# A nanobody against a zinc ribbon protein, side chain by side chain

Let us begin with a phenylalanine. It sits in a strand near the C-terminus of our target, a TFIIB-type zinc ribbon-containing protein, between a tyrosine and a glutamate. Our binder, a nanobody, starts out with its loops gathered around this stretch.

Here is the target: MGNKKSGDDGELEVCKLVDCPNCGKELMLLPPNYPLYDIQCTGCSFRAQVKTNNSKPKTVVFGAGWQIMDKVLKSGFMVPSLFLNFKWEEKGVEKQEIRFYPFVPKKNLHKYKLSETARRANYWMFRYIGMDTLPYFEVYKK

And here is the starting nanobody: DVQLQESGGGLVQAGGSLRLSCAASGSTGRLPNMGWWRQAPGKEREFVARIFFGDRTFLADSVKGRFTISIDSAENTLALQMNRLKPEDTAVYYCFAKLGRDYWGQGTQVTVSS

The predicted pose of the binder on its target:
């Protein structure tokens, strides 16, 4: 399970390293527990989710609870734009790649149920799948 | 690292057209910030055009209405369509990309004769 402190660090990191994809101005954190989105632009209406993985770029990335996403889809809103922040190490050298997905199709969301032994048994989650096949912008590389 | 290679420069008479291309390699995805700058002999390099996240375009006032910037994001191939060329457009044109740091091509010469 993700650590809230670790997630906040990754979200702030994206804000510091990447300018708004819509207008080029600075990004900032949304309040904790703000629904659906993690960051917003200081100069326009752009908002996005951030997922940070301590790994090389992957095609499958854990998402969040399905309930909120289900409400988004039923209300006619699009799946939020997404930053994937990959951080790893090769031969003692820190590596990082941030990918921006302006559009995430519903078919790339894989709904699954937490196991009965998990802390949130019978709770629906989702993960992002097939992310290497989606168009994305490489917005940061270290 | 990102590598940029321009092509399409050359000699053209005033009023003519040229299309510059820039092929980008070395990135894992689409480049979010690409553009064109130019440098005439004895002058500072100046902004010409930029395309931001494959969508929003920005053009210098001196080329607005005459030049069009576009990108094939699937191929990371940037283009500059230059119409109604003037002798003042004579310069070396550089492809530019920003991805954490700045990347520049080698430049391609455009010469517009009167």
């Amino acid at each position: 399970m993700g650590n809230k402190k670790s997630g906040d660090d990754g979200e702030l990191e994206v804000c510091k390293l990447v300018d708004c994809p819509n207008c080029g101005k600075e990004l900032m954190l949304l309040p904790p527990n703000y629904p659906l989105y993690d960051i917003q632009c200081t100069g326009c209406s752009f908002r996005a989710q951030v997922k940070t993985n301590n790994s090389k770029p992957k095609t499958v990335v854990f998402g969040a609870g399905w309930q909120i996403m289900d409400k988004v889809l039923k209300s006619g809103f699009m799946v939020p734009s997404l930053f994937l922040n990959f951080k790893w190490e090769e031969k003692g050298v820190e590596k990082q790649e941030i990918r921006f997905y302006p559009f995430v199709p519903k078919k790339n969301l894989h709904k699954y149920k937490l196991s009965e032994t998990a802390r949130r048994a019978n709770y629906w989650m989702f993960r992002y799948i097939g992310m290497d096949t989606l168009p994305y912008f490489e917005v940061y590389k270290k | 690292d990102v590598q940029l290679q321009e092509s399409g420069g050359g000699l053209v008479q005033a009023g003519g057209s040229l299309r510059l291309s820039c092929a980008a390699s070395g990135s894992t995805g689409r480049l979010p910030n690409m553009g064109w700058w130019r440098q005439a002999p004895g002058k500072e390099r100046e902004f010409v055009a930029r395309i931001f996240f494959g969508d929003r375009t920005f053009l210098a006032d001196s080329v607005k209405g005459r030049f069009t910037i576009s990108i094939d994001s699937a191929e990371n191939t940037l283009a500059l369509q230059m119409n109604r060329l003037k002798p003042e457009d004579t310069a070396v044109y550089y492809c530019f990309a920003k991805l954490g740091r700045d990347y520049w091509g080698q430049g391609t010469q455009v010469t517009v004769s009167s």

Every structure and binding outcome you will meet comes from computation, and none has been measured. Residues are numbered sequentially along each chain, without an antibody numbering scheme.

That phenylalanine is the target's Phe137. The nanobody's CDR1 loop runs alongside it, hydrogen bonding to Tyr136 and Glu138. CDR2 reaches from Phe137 to the target loop spanning Pro21 to Gly24, while CDR3 covers the target from Glu138 to Lys141. Each variant is made from, and compared with, the current lead, meaning the best design so far.

## Around the target's Phe137

We start in CDR1 with G29N, and computed binding goes down sharply. The binder's Gly29 only grazes the target's Tyr136 and Glu138, and with asparagine there is no reliable pose to inspect. Such faint contacts don't explain the loss, though the loop may need glycine's small size or backbone freedom.

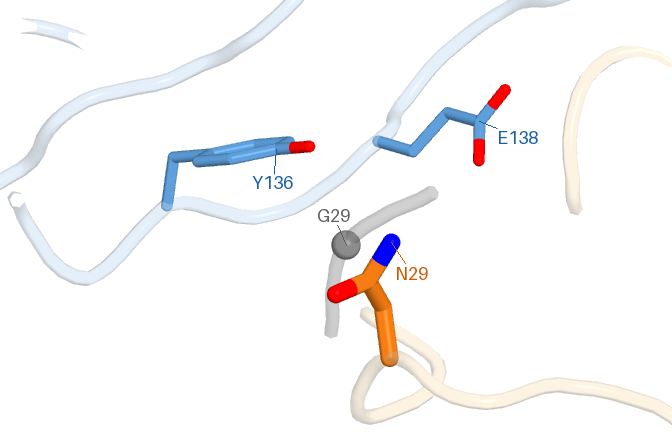
G29N is shown near the target's Tyr136 and Glu138, with the old side chain in gray, the new one in orange and target residues in blue. Each close-up shows one of several predicted models, with close polar atoms joined by dashes; a bond that most other predictions lack is treated as absent in the text.

In CDR2, F53L sends computed binding far down. The binder's Phe53 rests on a hydrophobic patch formed by the target's Pro21, Phe100, Phe137 and Val139, and the leucine variant cannot be placed with confidence. Leucine is also hydrophobic, but it probably covers this patch less well than a broad, flat ring.

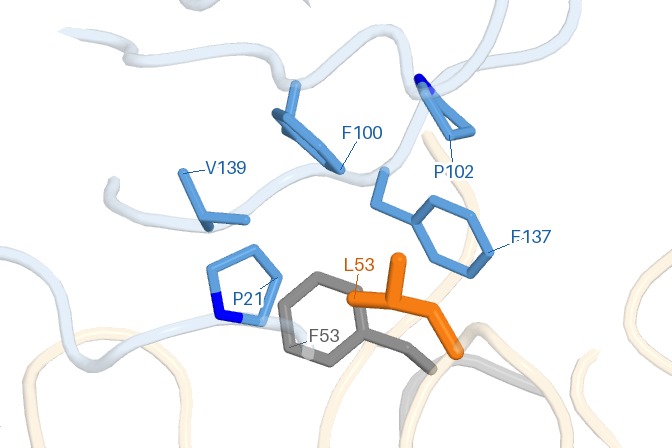
F53L faces the target's Pro21, Phe100, Phe137 and Val139.

F52W and G54P come together, and computed binding drops steeply. In the current lead, Phe52 lies against the target's Pro21 and Gly24, while Gly54 just brushes its Phe137. The variant has no trustworthy pose, and this pair alone cannot separate the effect of a larger ring from that of a stiffer backbone.

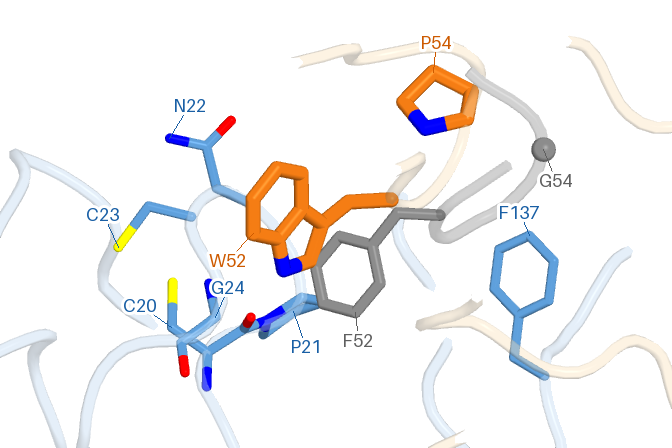
F52W and G54P appear with the target's Cys20 to Gly24 and Phe137.

## CDR1 and the target's glutamates

With T28A, computed binding goes down. The binder's Thr28 leans on the target's Glu97 and hydrogen bonds through its side chain to Glu97 and Glu138. Alanine keeps the backbone hydrogen bonds to the target's Tyr136 and Glu138 but has no hydroxyl to offer the glutamates, a likely reason for the loss.

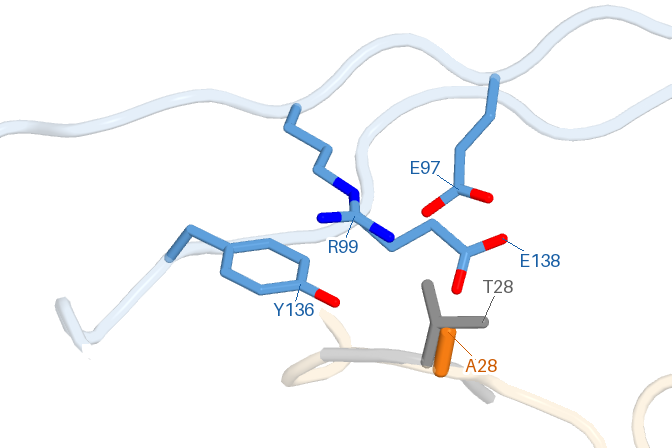
T28A sits among the target's Glu97, Arg99, Tyr136 and Glu138.

T28Y also takes computed binding down. Of threonine's hydrogen bonds, only the backbone link to the target's Glu138 survives. Tyrosine does have a hydroxyl, but it sits at the far end of a ring, presumably too far out to do the same job.

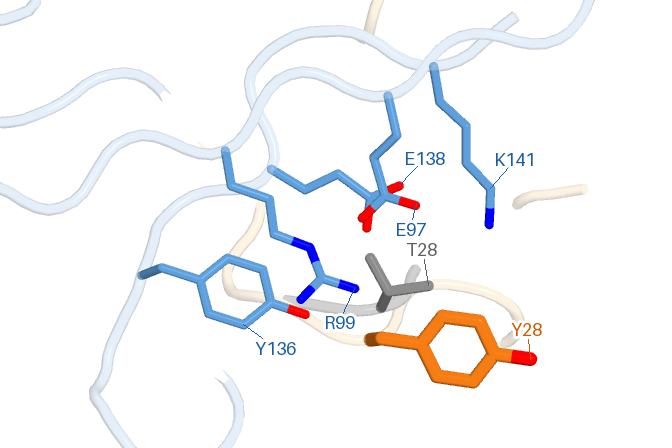
T28Y is drawn with the target's Glu97, Arg99, Tyr136, Glu138 and Lys141.

## Along the target's C-terminal strand

Back in CDR2, computed binding goes down with G54M. The light touch of glycine on the target's Phe137 gives way to an uncertain pose, so the contacts offer no explanation.

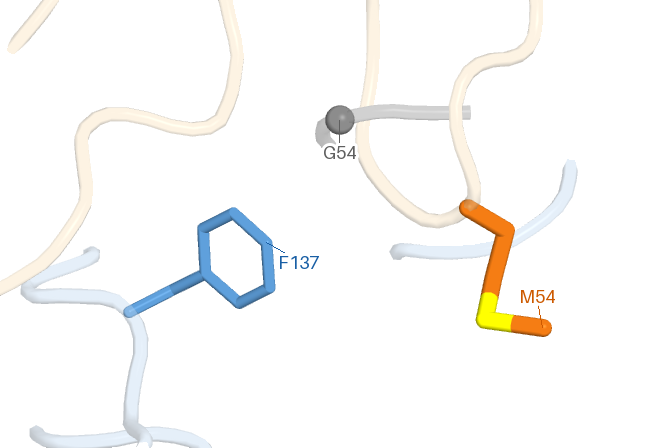
G54M, laid onto the earlier design's pose, is shown beside the target's Phe137.

The CDR1 replacement P32G leaves computed binding about level. The binder's Pro32 sits against the target's Phe137, Glu138 and Val139, whereas glycine merely skims Phe137. Meanwhile the binder's Phe52 gains contact with the target's Cys23, which may compensate. A tie is not carried forward, so proline stays.

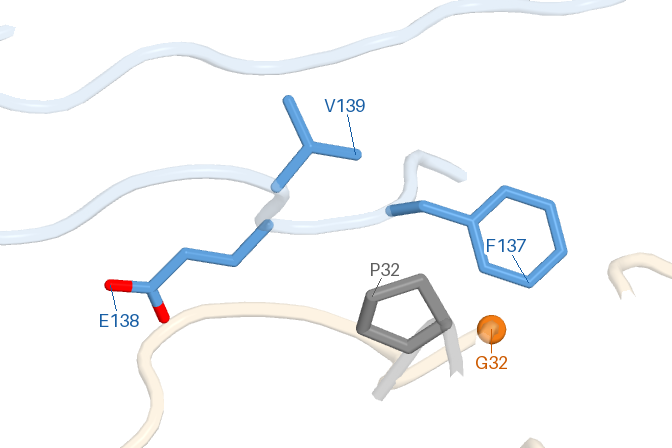
P32G lies by the target's Phe137, Glu138 and Val139.

With G54N, computed binding falls a long way. Where glycine lay at the fringe of the target's Phe137, asparagine yields no dependable pose. It is smaller than methionine yet costs more, so bulk alone seems a poor explanation.

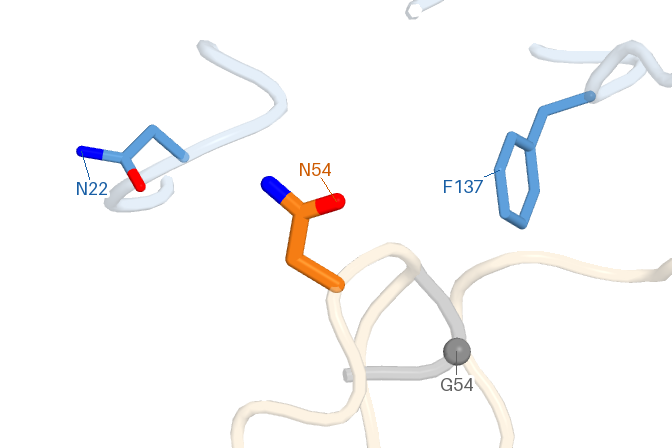
G54N is laid onto the earlier design's pose, with the target's Asn22 and Phe137.

Now T28R, for which computed binding hardly moves. Arginine gives up threonine's hydrogen bonds and brings its positive charge close to the target's Arg99. Both changes look unfavorable, so the contacts don't account for the tie. General attraction to the nearby glutamates might offset them. The current lead keeps threonine.

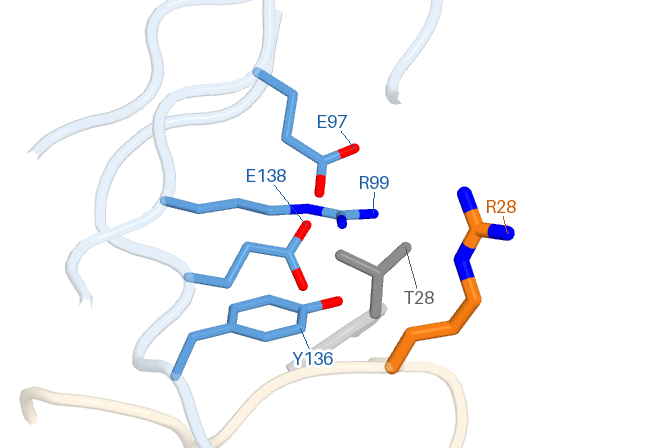
T28R appears alongside the target's Glu97, Arg99, Tyr136 and Glu138.

Computed binding also holds roughly steady with G54Y, which is not kept. The new ring settles against the target's Phe137, which glycine scarcely reached, while the binder's Arg30 loses contact with the target's Pro135. So a large side chain can fit here, perhaps by trading one contact for another.

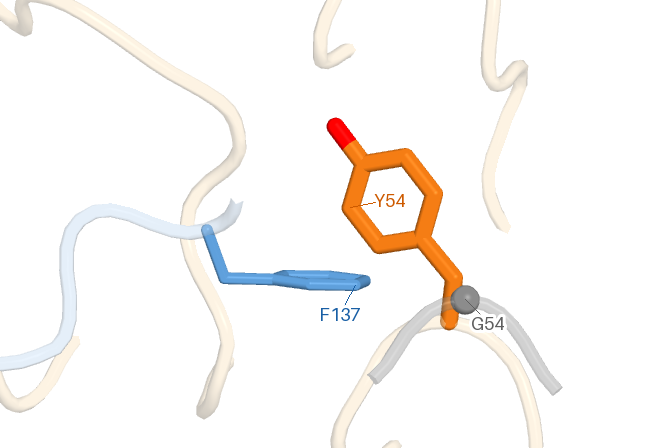
G54Y is shown next to the target's Phe137.

R30Y, in CDR1, drives computed binding down heavily. The binder's Arg30 lies along the target's Pro135, Tyr136 and Phe137, and its main chain hydrogen bonds to the main chain of Tyr136 and Glu138, much as neighboring strands pair in a sheet. Tyrosine leaves the pose unresolved. A rigid ring may be unable to follow this surface as flexible arginine does.

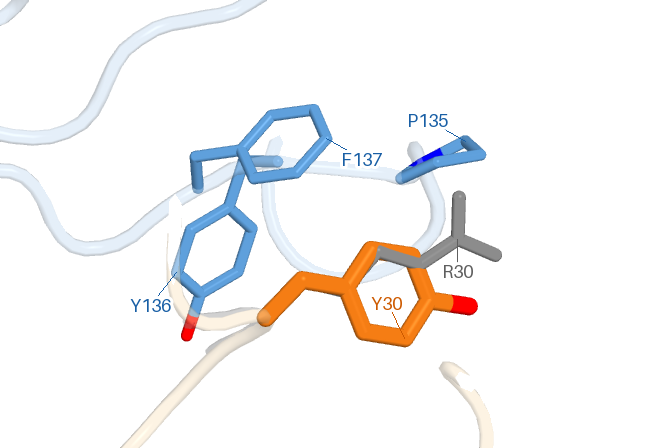
R30Y is drawn with the target's Pro135, Tyr136 and Phe137.

Next comes G54P on its own, and computed binding goes far down. Glycine's marginal contact with the target's Phe137 is little to lose, yet no convincing pose remains, so proline may force an unsuitable backbone shape on CDR2. This replacement could account for the earlier pair's result, leaving the effect of F52W unknown.

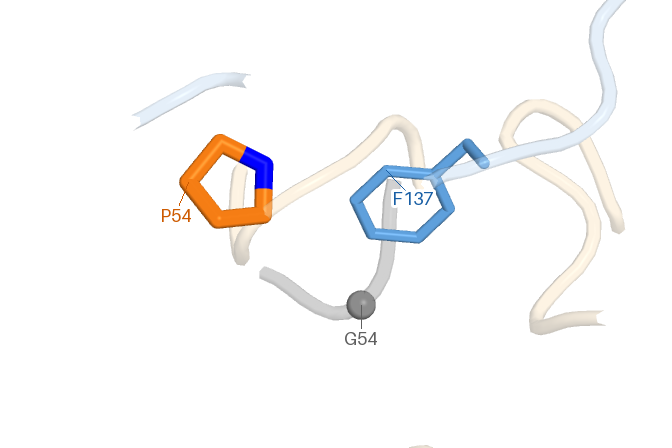
G54P appears beside the target's Phe137.

## The target's cysteine loop and the patch beside it

With R56Y in CDR2, computed binding plunges. The binder's Arg56 donates a hydrogen bond to the backbone of the target's Asn22, and the tyrosine variant has no settled pose. Arginine's long reach and polar tip suit a backbone carbonyl, and tyrosine probably cannot match that geometry.

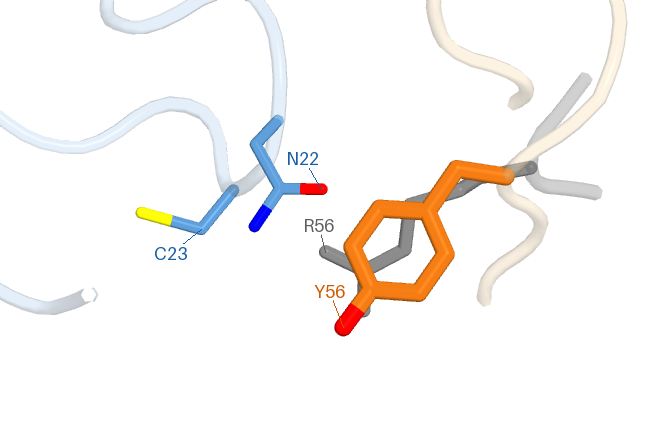
R56Y faces the target's Asn22 and Cys23.

R56L likewise brings computed binding down sharply. Again the pose is uncertain, and leucine's side chain has no way to hydrogen bond to the target's Asn22. Both results suggest that the position needs arginine's length, charge or hydrogen bonding, though they don't tell us which.

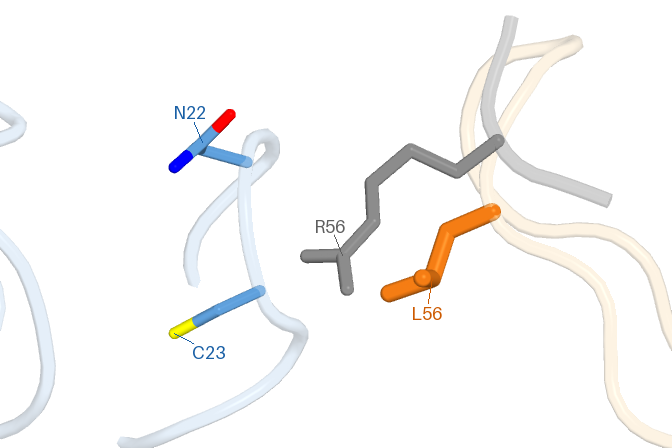
R56L is shown with the target's Asn22 and Cys23.

In CDR1, P32E pulls computed binding far down. Proline's contacts with the target's Phe137, Glu138 and Val139 give way to a complex that cannot be modelled reliably. Since glycine is tolerated, the trouble is probably what glutamate adds: a negative charge beside Glu138 and a largely hydrophobic surface.

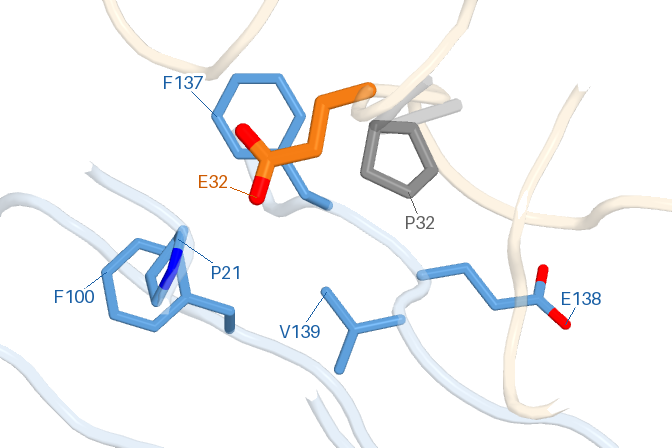
P32E sits near the target's Pro21, Phe100, Phe137, Glu138 and Val139.

In CDR2, F52E sends computed binding up, and this variant becomes the current lead. The ring's contacts with the target's Pro21 and Gly24 disappear, and glutamate makes no lasting contact of its own. However, the binder's Arg56 shifts its hydrogen bond from the backbone of the target's Asn22 to that of Cys23, and now rests against that cysteine. The binder's Thr28 also gains a side-chain hydrogen bond to the target's Tyr136. The benefit may therefore be indirect, with other residues seating better once the ring is gone.

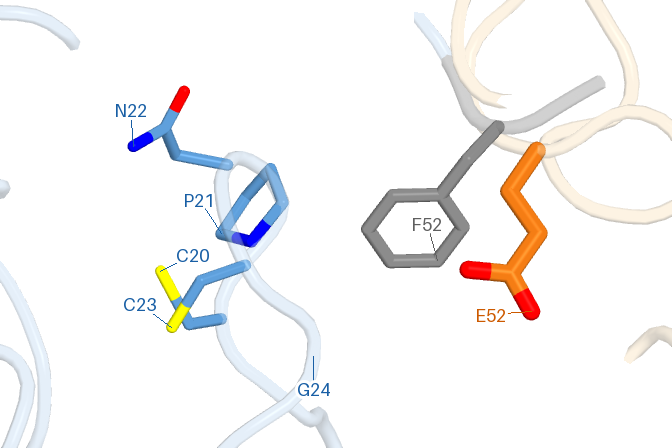
F52E is drawn with the target's Cys20, Pro21, Asn22, Cys23 and Gly24.

## Around the target's Glu138

When T28S is added to F52E, computed binding goes up, and the serine is kept. Like threonine, it hydrogen bonds to the target's Glu97, Tyr136 and Glu138, with the backbone links intact, although the binder's Ser27 loses its hydrogen bond to Glu138. The contacts don't explain the gain. Perhaps the hydroxyl fits more easily without threonine's methyl group.

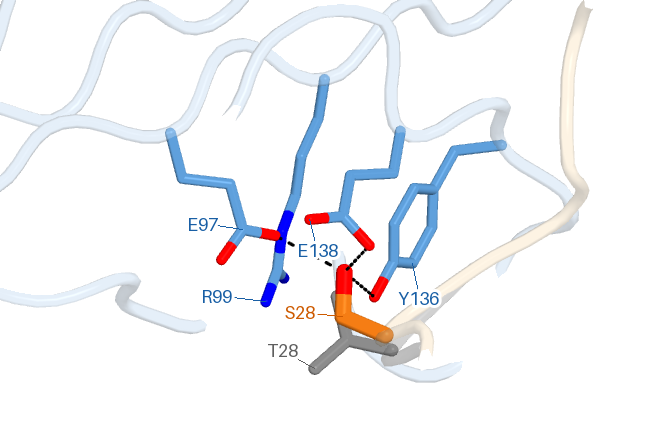
T28S lies among the target's Glu97, Arg99, Tyr136 and Glu138.

L31I in CDR1 and L99I in CDR3 arrive together, and computed binding rises, so both are carried forward. The binder's residue 31 only brushes the target's Phe137, before and after. Its Ile99 retains leucine's contacts with the target's Glu138, Tyr140 and Lys141 but lets go of Val139, and its Ser27 regains the hydrogen bond to Glu138. Isoleucine branches closer to the backbone and might steady either loop, but we cannot credit either replacement alone.

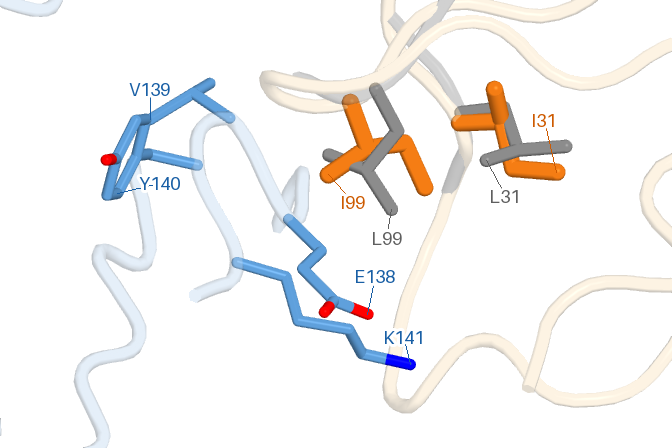
L99I and L31I are shown with the target's Glu138, Val139, Tyr140 and Lys141.

## The whole interface

The best design overall carries T28S, L31I, F52E and L99I. Its computed binding is far above that of the starting nanobody, and its interface is predicted with confidence.

Here is its sequence: DVQLQESGGGLVQAGGSLRLSCAASGSSGRIPNMGWWRQAPGKEREFVARIEFGDRTFLADSVKGRFTISIDSAENTLALQMNRLKPEDTAVYYCFAKIGRDYWGQGTQVTVSS

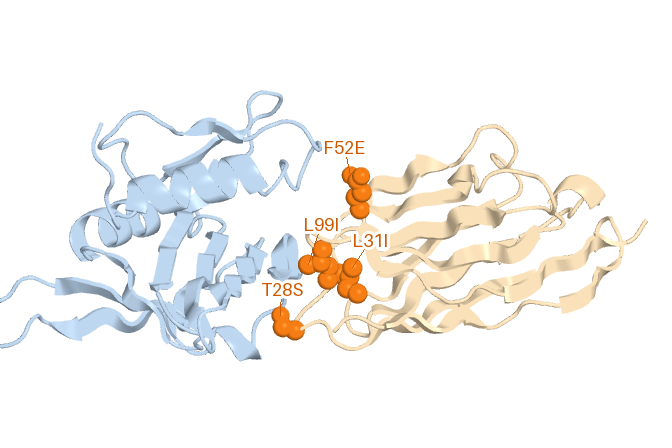
The whole final complex has the target in pale blue and the binder in pale orange, with side chains that differ from the start as orange spheres.

So what does this target want? The predictions favor a CDR1 that follows the target's backbone from Tyr136 to Glu138, with Arg30 lying along it and Gly26 hydrogen bonding to the target's Lys141. At binder position 28 they favor a small hydroxyl side chain, serine above all, facing the target's glutamates, with Ser27 assisting. In CDR2 they favor the ring of Phe53 on the hydrophobic patch, Arg56 reaching the backbone of the cysteine loop, and glutamate over phenylalanine at 52. In CDR3, a branched hydrophobic residue at 99 covers the end of the target's strand, with isoleucine favored when paired with Ile31.

On the binder, the predictions argue against alanine or tyrosine at 28, asparagine at 29, tyrosine at 30, glutamate at 32, leucine at 53, and tyrosine or leucine at 56. At 54 they accept glycine or tyrosine beside the target's Phe137, and disfavor methionine and, more strongly, asparagine and proline.